Q: The target is ribosomal protein S18-alanine N-acetyltransferase from Bdellovibrionota.

Target sequence: MIQATSSLRPLTNDDLPALIEIEQKVHIAPWTAEHFRAELEKPYSEVLVMTDDETDAQISAYIVYWLMFDECQILNVAVDLPYRGLGLAKKMLRQVVTLADKKGVHRIVLDVRQSNQAAVQLYQSLGFVISRVQKAFYSNGEDAYGMTLSLIDDKIEF

Starting minibinder: SAQQPPNGGYNERLHAAERAVSYYLRSAEELEEALEAGDKERAIKFAKVMRSLAQEILEFVESL

In silico complex, binder last:
């Protein structure tokens, strides 16, 4: 069970070495420190880390997303290996969904490798649906699922 | 985990650039509206958004 001691806070530059170590363990094509720094300079980008509330030093997970107009785009979701199986990715995603909904965002979108079945199932459990297949999307030639979570009722279109 | 890899394939980078162009154009409309309304804070916001998006577009174009 995830305790109330886990919380999200903004990334700081001091966090970067820890994020880079996690990236290399959990992603096929890891981000670099420069990619994270670039996100910190974008006014539409949020980089949040999940830490143990009591220590604030042990980073267990992080999320990067953009909020633009009526859309939230999730760019990166990661949970460090020792913290897997504790529902942290789902907790982070629920908080982003709540924030986006409060800001009047209509939909949340992401791209995920077709081979990453665990991530696909996680997103489906949150109500995301596969909305498109993007051929040869990744550098290794793998296709992507584009997935969408709608935050509004459909409107009558004329 | 979902991730947009920073050294992605051409199609991934093109998709990201096309989205950035779309956001840029919408931001320009918001900037124009803010200027017409005299809303300085909103005008500054969208000018900064456009600067960031233009840099992303430039990096894609330079990678061709």
């Amino acid at each position: 069970m995830i305790q109330a001691t886990s919380s999200l806070r903004p990334l700081t530059n001091d966090d970067l070495p820890a994020l880079i170590e996690i990236e290399q363990k959990v992603h096929i094509a890891p981000w670099t420190a420069e990619h994270f720094r670039a996100e910190l300079e974008k006014p539409y980008s949020e980089v949040l880390v999940m830490t143990d509330d009591e220590t604030d030093a042990q980073i267990s997970a992080y999320i990067v997303y953009w909020l633009m107009f009526d859309e939230c785009q999730i760019l990166n979701v990661a949970v460090d290996l020792p913290y897997r199986g504790l529902g942290l990715a789902k907790k982070m995603l629920r908080q982003v969904v709540t924030l986006a909904d409060k800001k009047g965002v209509h939909r949340i979108v992401l791209d995920v490798r077709q081979s990453n079945q665990a991530a696909v199932q996680l997103y489906q459990s949150l109500g995301f649906v596969i909305s498109r297949v993007q051929k040869a999307f990744y550098s290794n030639g793998e296709d992507a699922y584009g997935m969408t979570l709608s935050l509004i009722d459909d409107k009558i279109e004329f | 985990s979902a991730q947009q890899p920073p050294n992605g394939g051409y199609n991934e980078r093109l998709h990201a650039a096309e989205r950035a162009v779309s956001y840029y154009l919408r931001s320009a409309e918001e900037l124009e509206e803010a200027l017409e309304a005299g809303d300085k804070e909103r005008a500054i916001k969208f000018a900064k958004v456009m600067r960031s998006l233009a840099q992303e577009i430039l990096e894609f174009v330079e990678s061709l």

All structures and binding effects here are computed predictions, not experimental measurements. What does G9→Y do in the binder's N-terminal loop?

A: It comes out behind in the prediction. The glycine only grazes target F137, Y138 and S139. Tyrosine rests against S139, but binder S1 and A2 lose their hydrogen bonds to target V77, and A2 also loses its bond to Y123. Bulk here may displace the tip of the loop. The starting design remains the template, the best design so far.

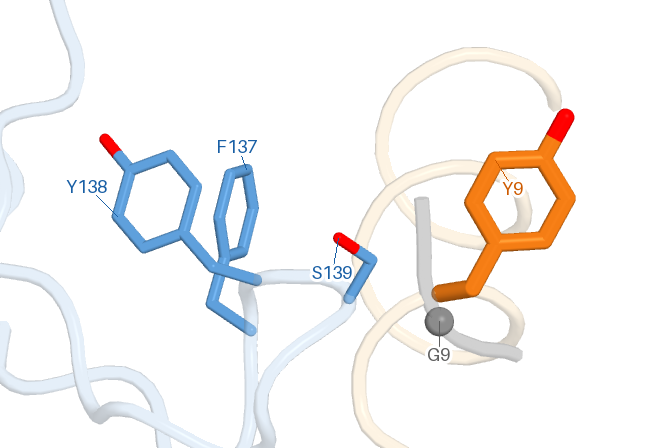
G9→Y near target F137, Y138 and S139, with the old side chain gray, the new one orange and target residues blue. Only one of the repeated predictions is pictured each time, with dashes for its possible hydrogen bonds; a bond that most other predictions lack is treated as absent in the text.

Q: What about Q4→N in the loop, with K48→V in helix 2?

A: Computed binding stays about level, so neither is kept. Asparagine preserves the hydrogen bonds to target W31 and L75, which come from the binder's backbone and need no long side chain. Valine sits more closely against target P43 than lysine does, without evident benefit.

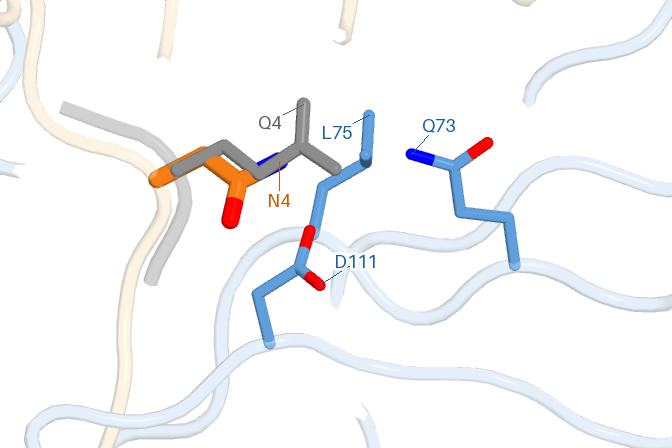
Q4→N beside target Q73, L75 and D111.

Q: How do E12→A in helix 1 and F46→W in helix 2 fare?

A: They roughly tie with the template in silico and are set aside. Alanine still touches target F137, but gives up its backbone hydrogen bond to that residue and its contact with Y138. Binder G9 bonds to the F137 backbone instead, perhaps compensating. Tryptophan lies against target F69, as phenylalanine does.

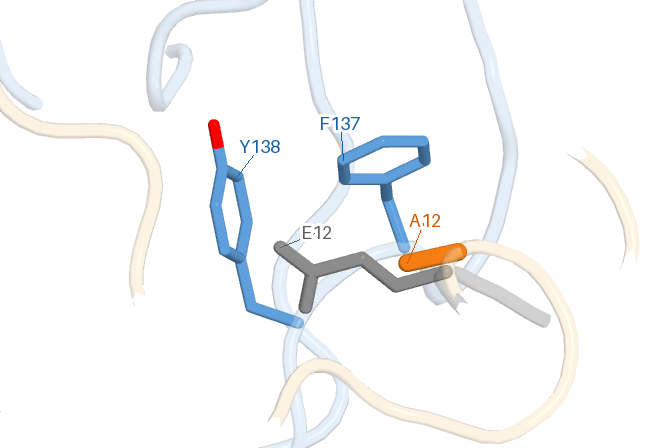
E12→A beside target F137 and Y138.

Q: And Q4→R with P5→E, both in the loop?

A: This variant is expected to be a stronger binder and becomes the template. Arginine keeps the backbone bonds to target W31 and L75 and adds a hydrogen bond to Q73. Where proline simply leans on target Y138, glutamate also touches A29, hydrogen bonds to S139 and forms a salt bridge with R113. An acid plausibly suits this positively charged, polar spot, though the credit cannot be divided between the changes.

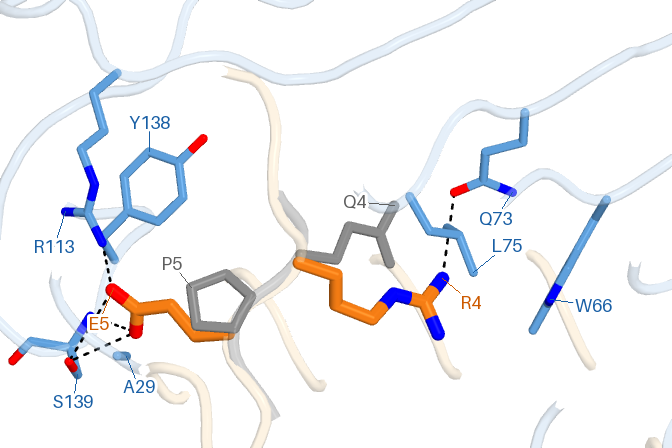
Q4→R and P5→E among target A29, Q73, L75, R113, Y138 and S139.

Q: What happens with L53→Y in helix 2?

A: Computed binding goes down, so leucine stays. Both side chains contact target Y44 and M68. With tyrosine, however, binder E56 loses its salt bridge to target K42 and its contact with W66, and binder R4 loses its bond to target Q73. The larger ring seems to disturb its neighbors while adding little.

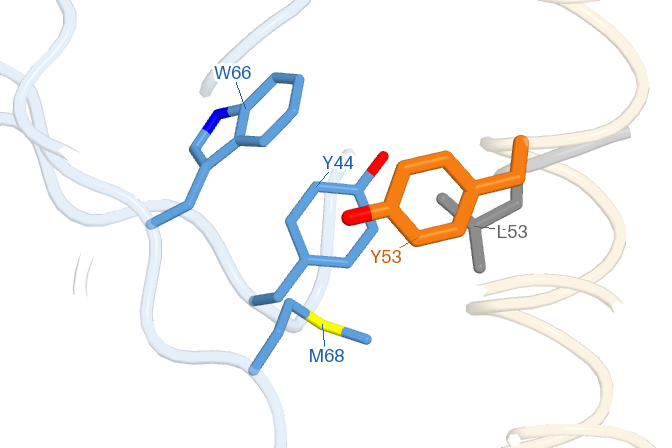
L53→Y beside target Y44, W66 and M68.

Q: What about K48→R, on the same helix?

A: Predicted affinity is about the same, and lysine stays. Both residues are positively charged and only skim target P43. Together with the earlier valine variant, this suggests a position on the fringe of the interface.

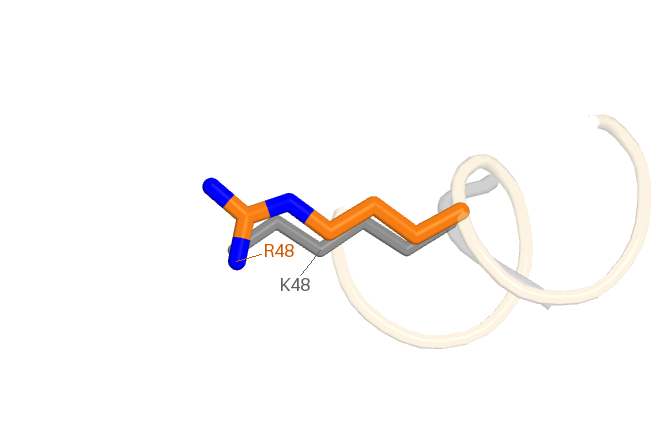
K48→R, with no target residue close enough to be drawn.

Q: How does the loop respond to A2→M with G9→V?

A: The variant falls far behind in the prediction and is dropped. Methionine reaches target L75 and N76, but loses alanine's contact with L110 and backbone hydrogen bond to Y123. Valine presses on target Y138 and S139, while binder E12 loses its backbone bond to F137. Both sites may be short of room, but neither change is isolated here.

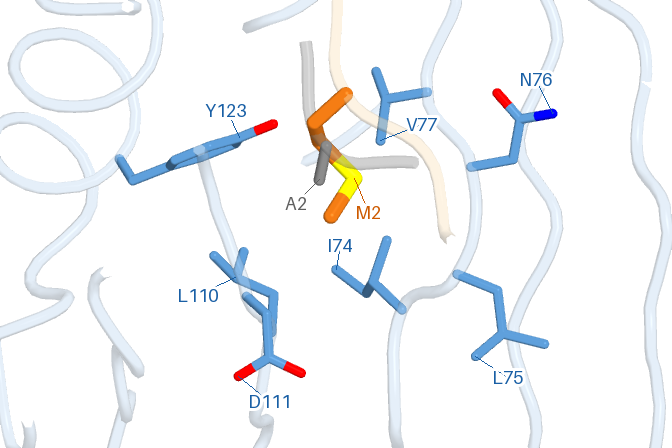
A2→M among target L75, N76, V77, L110 and Y123.

Q: What about S1→F at the binder's tip, with E12→Y?

A: The pair is expected to reduce affinity sharply, so the template stands. Phenylalanine extends beyond serine's contact with target V77 to V79, A89, A119 and L122. Tyrosine keeps contact with target F137, but loses the backbone bond to it and the contact with Y138. Binder Q3 also parts from target N76. Either ring could be responsible, and the extra hydrophobic contact does not rescue the pair.

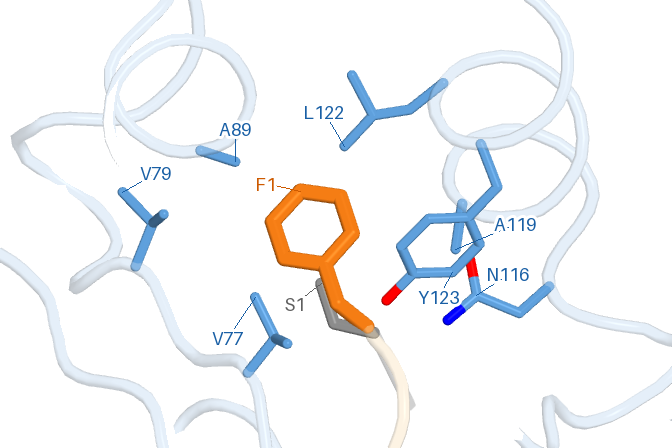
S1→F among target V77, V79, A89, A119 and L122.

Q: What does F46→H do?

A: It makes little difference in silico, and phenylalanine stays. Histidine only brushes target F69, where phenylalanine sits firmly against it, so this ring contact appears to contribute little.

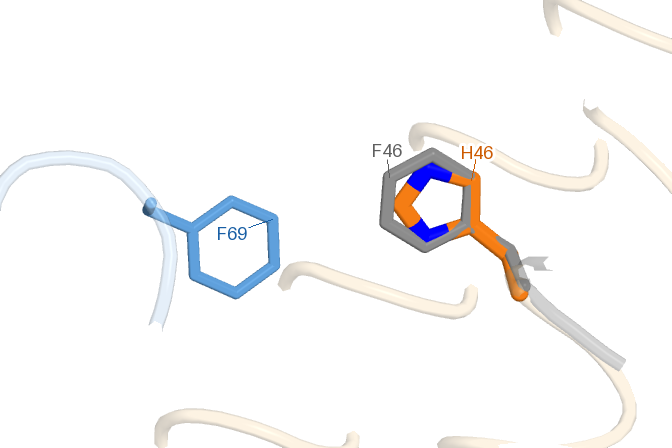
F46→H beside target F69.

Q: And S1→M with E12→Q?

A: They come out about even in the prediction and are not kept. Methionine adds contacts with target A119, L122 and Y123. Glutamine touches target F137 but loses the backbone bond to it and the contact with Y138. As in the E12→A variant, binder G9 picks up a bond to the F137 backbone.

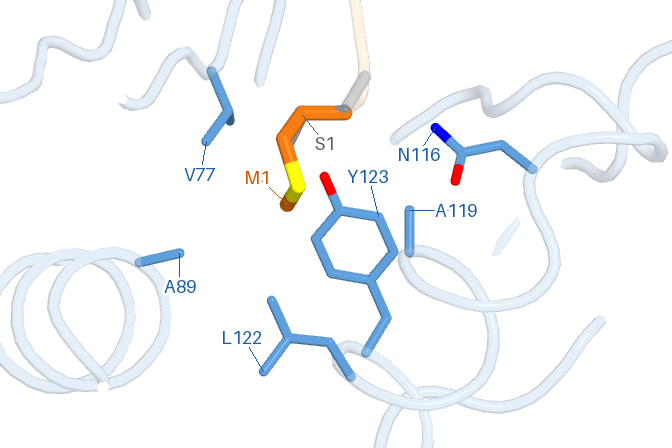
S1→M among target V77, A119, L122 and Y123.

Q: How about E12→D alone?

A: Computed binding drops steeply, so glutamate stays. Aspartate has the same charge but is one carbon shorter. It still touches target F137, yet loses the backbone bond there and the contact with Y138, and binder N11 loses its bond to target A136. The glutamine variant shares these losses, but here G9 supplies no replacement bond to F137. That difference may explain the cost.

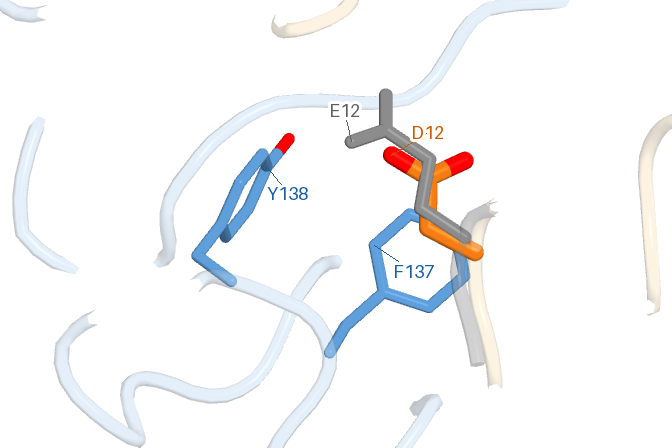
E12→D beside target F137 and Y138.

Q: What does S1→G do?

A: Expected affinity hardly moves, and serine is retained. Glycine loosens the contact with target V77 and only grazes the nearby residues. The loop's hold probably depends little on this side chain.

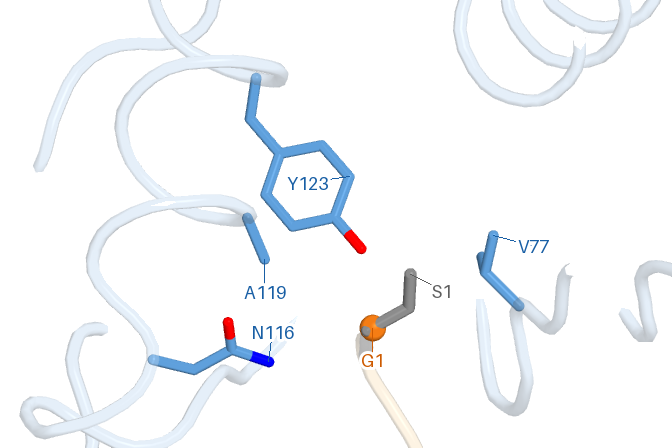
S1→G near target V77, N116, A119 and Y123.

Q: What about A16→F in helix 1?

A: It outperforms the template in silico and is carried forward alongside R4 and E5. Alanine makes no lasting contact, whereas phenylalanine reaches target W66, Q73 and L75. The ring probably fills a vacant, largely hydrophobic space. The gain comes even though binder R4 loses its hydrogen bond to target Q73, suggesting that bond is dispensable.

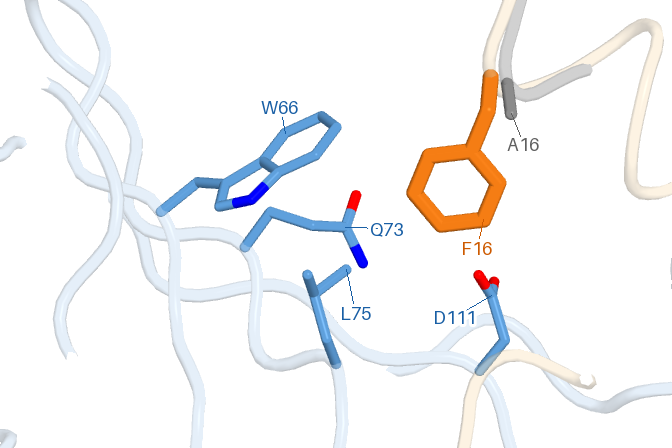
A16→F among target W66, Q73, L75 and D111.

Q: How do N11→L and S27→I, both in helix 1, compare with that template?

A: They are expected to make a weaker binder, and neither is kept. Leucine touches target A136, but its side chain cannot make asparagine's hydrogen bonds to the backbone of K135 and A136. Isoleucine settles against target F69, which serine scarcely reaches, while binder F46 loses its contact there. The missing hydrogen bonds are a plausible cause, though the pairing leaves that open.

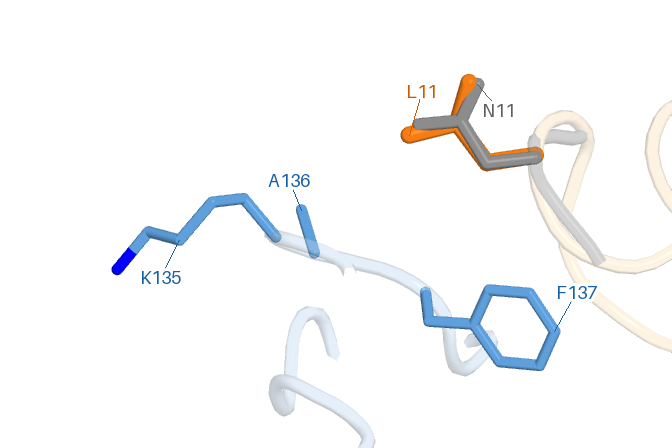
N11→L beside target K135, A136 and F137.

Q: And F16→Q with L53→Y?

A: This variant underperforms by a wide margin in silico, so the template holds. Glutamine gives up the ring's contacts with target W66, Q73 and L75 and finds no steady partner. Tyrosine adds target W66 to its contacts with Y44 and M68, but binder Y23 loses touch with M68. The earlier single changes at these positions suggest that both contribute.

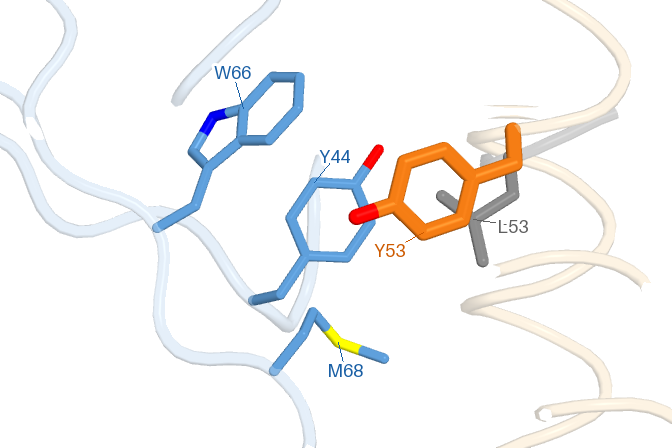
L53→Y beside target Y44, W66 and M68.

Q: What happens with Q3→H in the loop and S27→A?

A: Computed binding is essentially unchanged, and so is the template. Histidine keeps the hydrogen bond to target E23 and the contacts with H27 and W31. It gains a hydrogen bond to W31 while losing glutamine's links to A29 and N76, so another polar residue seems able to serve here. Alanine, like serine, hardly reaches target F69.

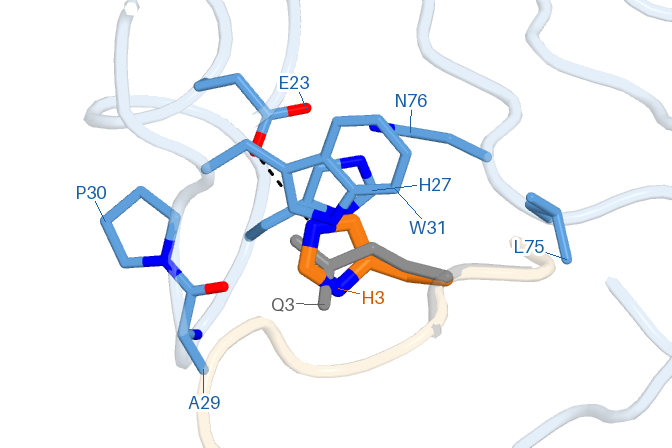
Q3→H among target E23, H27, A29, W31 and N76.

Q: What about Q3→L with E5→I?

A: A large loss of affinity is predicted, and both are discarded. Leucine abandons glutamine's site by target E23, H27 and W31 and lies against I74, L75, L110 and D111. Isoleucine has no steady contact, forfeiting the salt bridge to target R113 and the bonds to S139. Binder A2 also loses its backbone bond to target V77. Without these polar anchors, the loop appears to slip out of place.

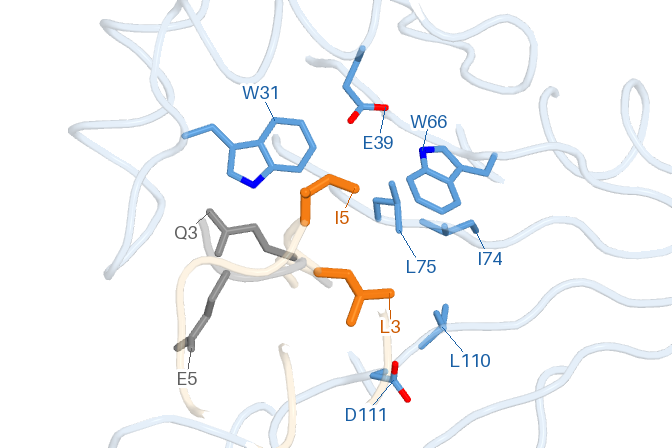
Q3→L and E5→I, with target W31, I74, L75, L110 and D111.

Q: And G9→Y with S52→Q in helix 2?

A: The pair comes out far behind in the prediction and is not kept. Tyrosine presses against target Y138 and S139, while binder E12 loses its backbone bond to F137 and binder A2 loses its packing against target Y123. Glutamine extends serine's contact with target Y44 to K42 and P43. G9→Y is unfavorable alone in the starting design, so it probably contributes, but glutamine's share is unknown.

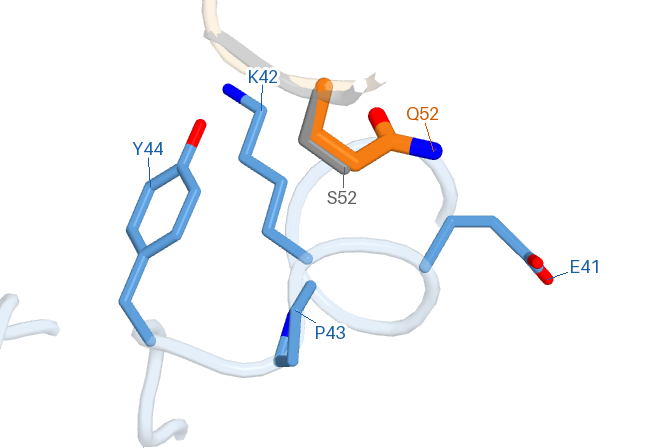
S52→Q beside target E41, K42, P43 and Y44.

Q: Which design is best overall?

A: It is the one carrying Q4→R, P5→E and A16→F. It comes out far ahead of the start in the prediction, and its interface is modelled with confidence.

Final sequence: SAQREPNGGYNERLHFAERAVSYYLRSAEELEEALEAGDKERAIKFAKVMRSLAQEILEFVESL

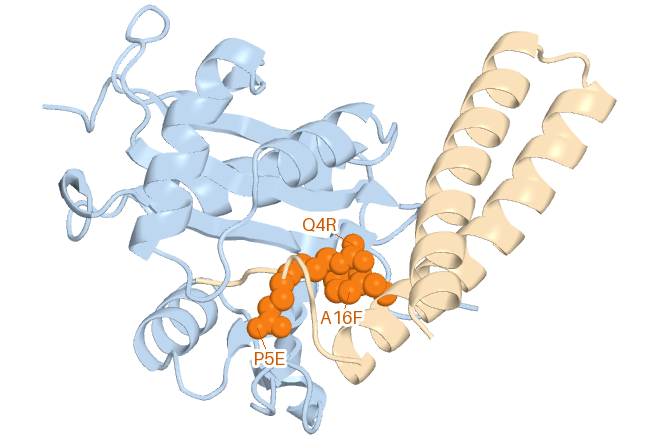
The whole final complex, with the target pale blue, the binder pale orange and the side chains that differ from the start as orange spheres.

Q: What does this target want from a binder?

A: The predictions favor a loop held by polar interactions, followed by a helix that supplies an aromatic ring. In the loop, binder positions 2 and 4 bond through their backbones to target V77 and L75. Position 3 suits glutamine or histidine facing target E23, and R4 with E5 is favored as a pair, the acid meeting target R113 and S139. In helix 1, F16 against target W66, Q73 and L75 is the clearest single gain. Binder N11 and E12 bond to the target backbone from K135 to F137, and replacements at 12 hold level only in variants where G9 takes over the bond to F137. In helix 2, leucine is preferred to tyrosine at 53.

Binder R19, Y23, R26 and E56 also make polar contacts, with target E71, Q73, D70 and K42 among them, but no variant tests their value. Binder positions 1, 46 and 48 accept several side chains without predicted gain.

The predictions argue against bulk at binder position 9 and aspartate at 12. Less certainly, since the evidence comes from paired changes, they disfavor enlarging A2, placing rings at both 1 and 12, and replacing Q3, E5 or N11 with hydrophobic residues.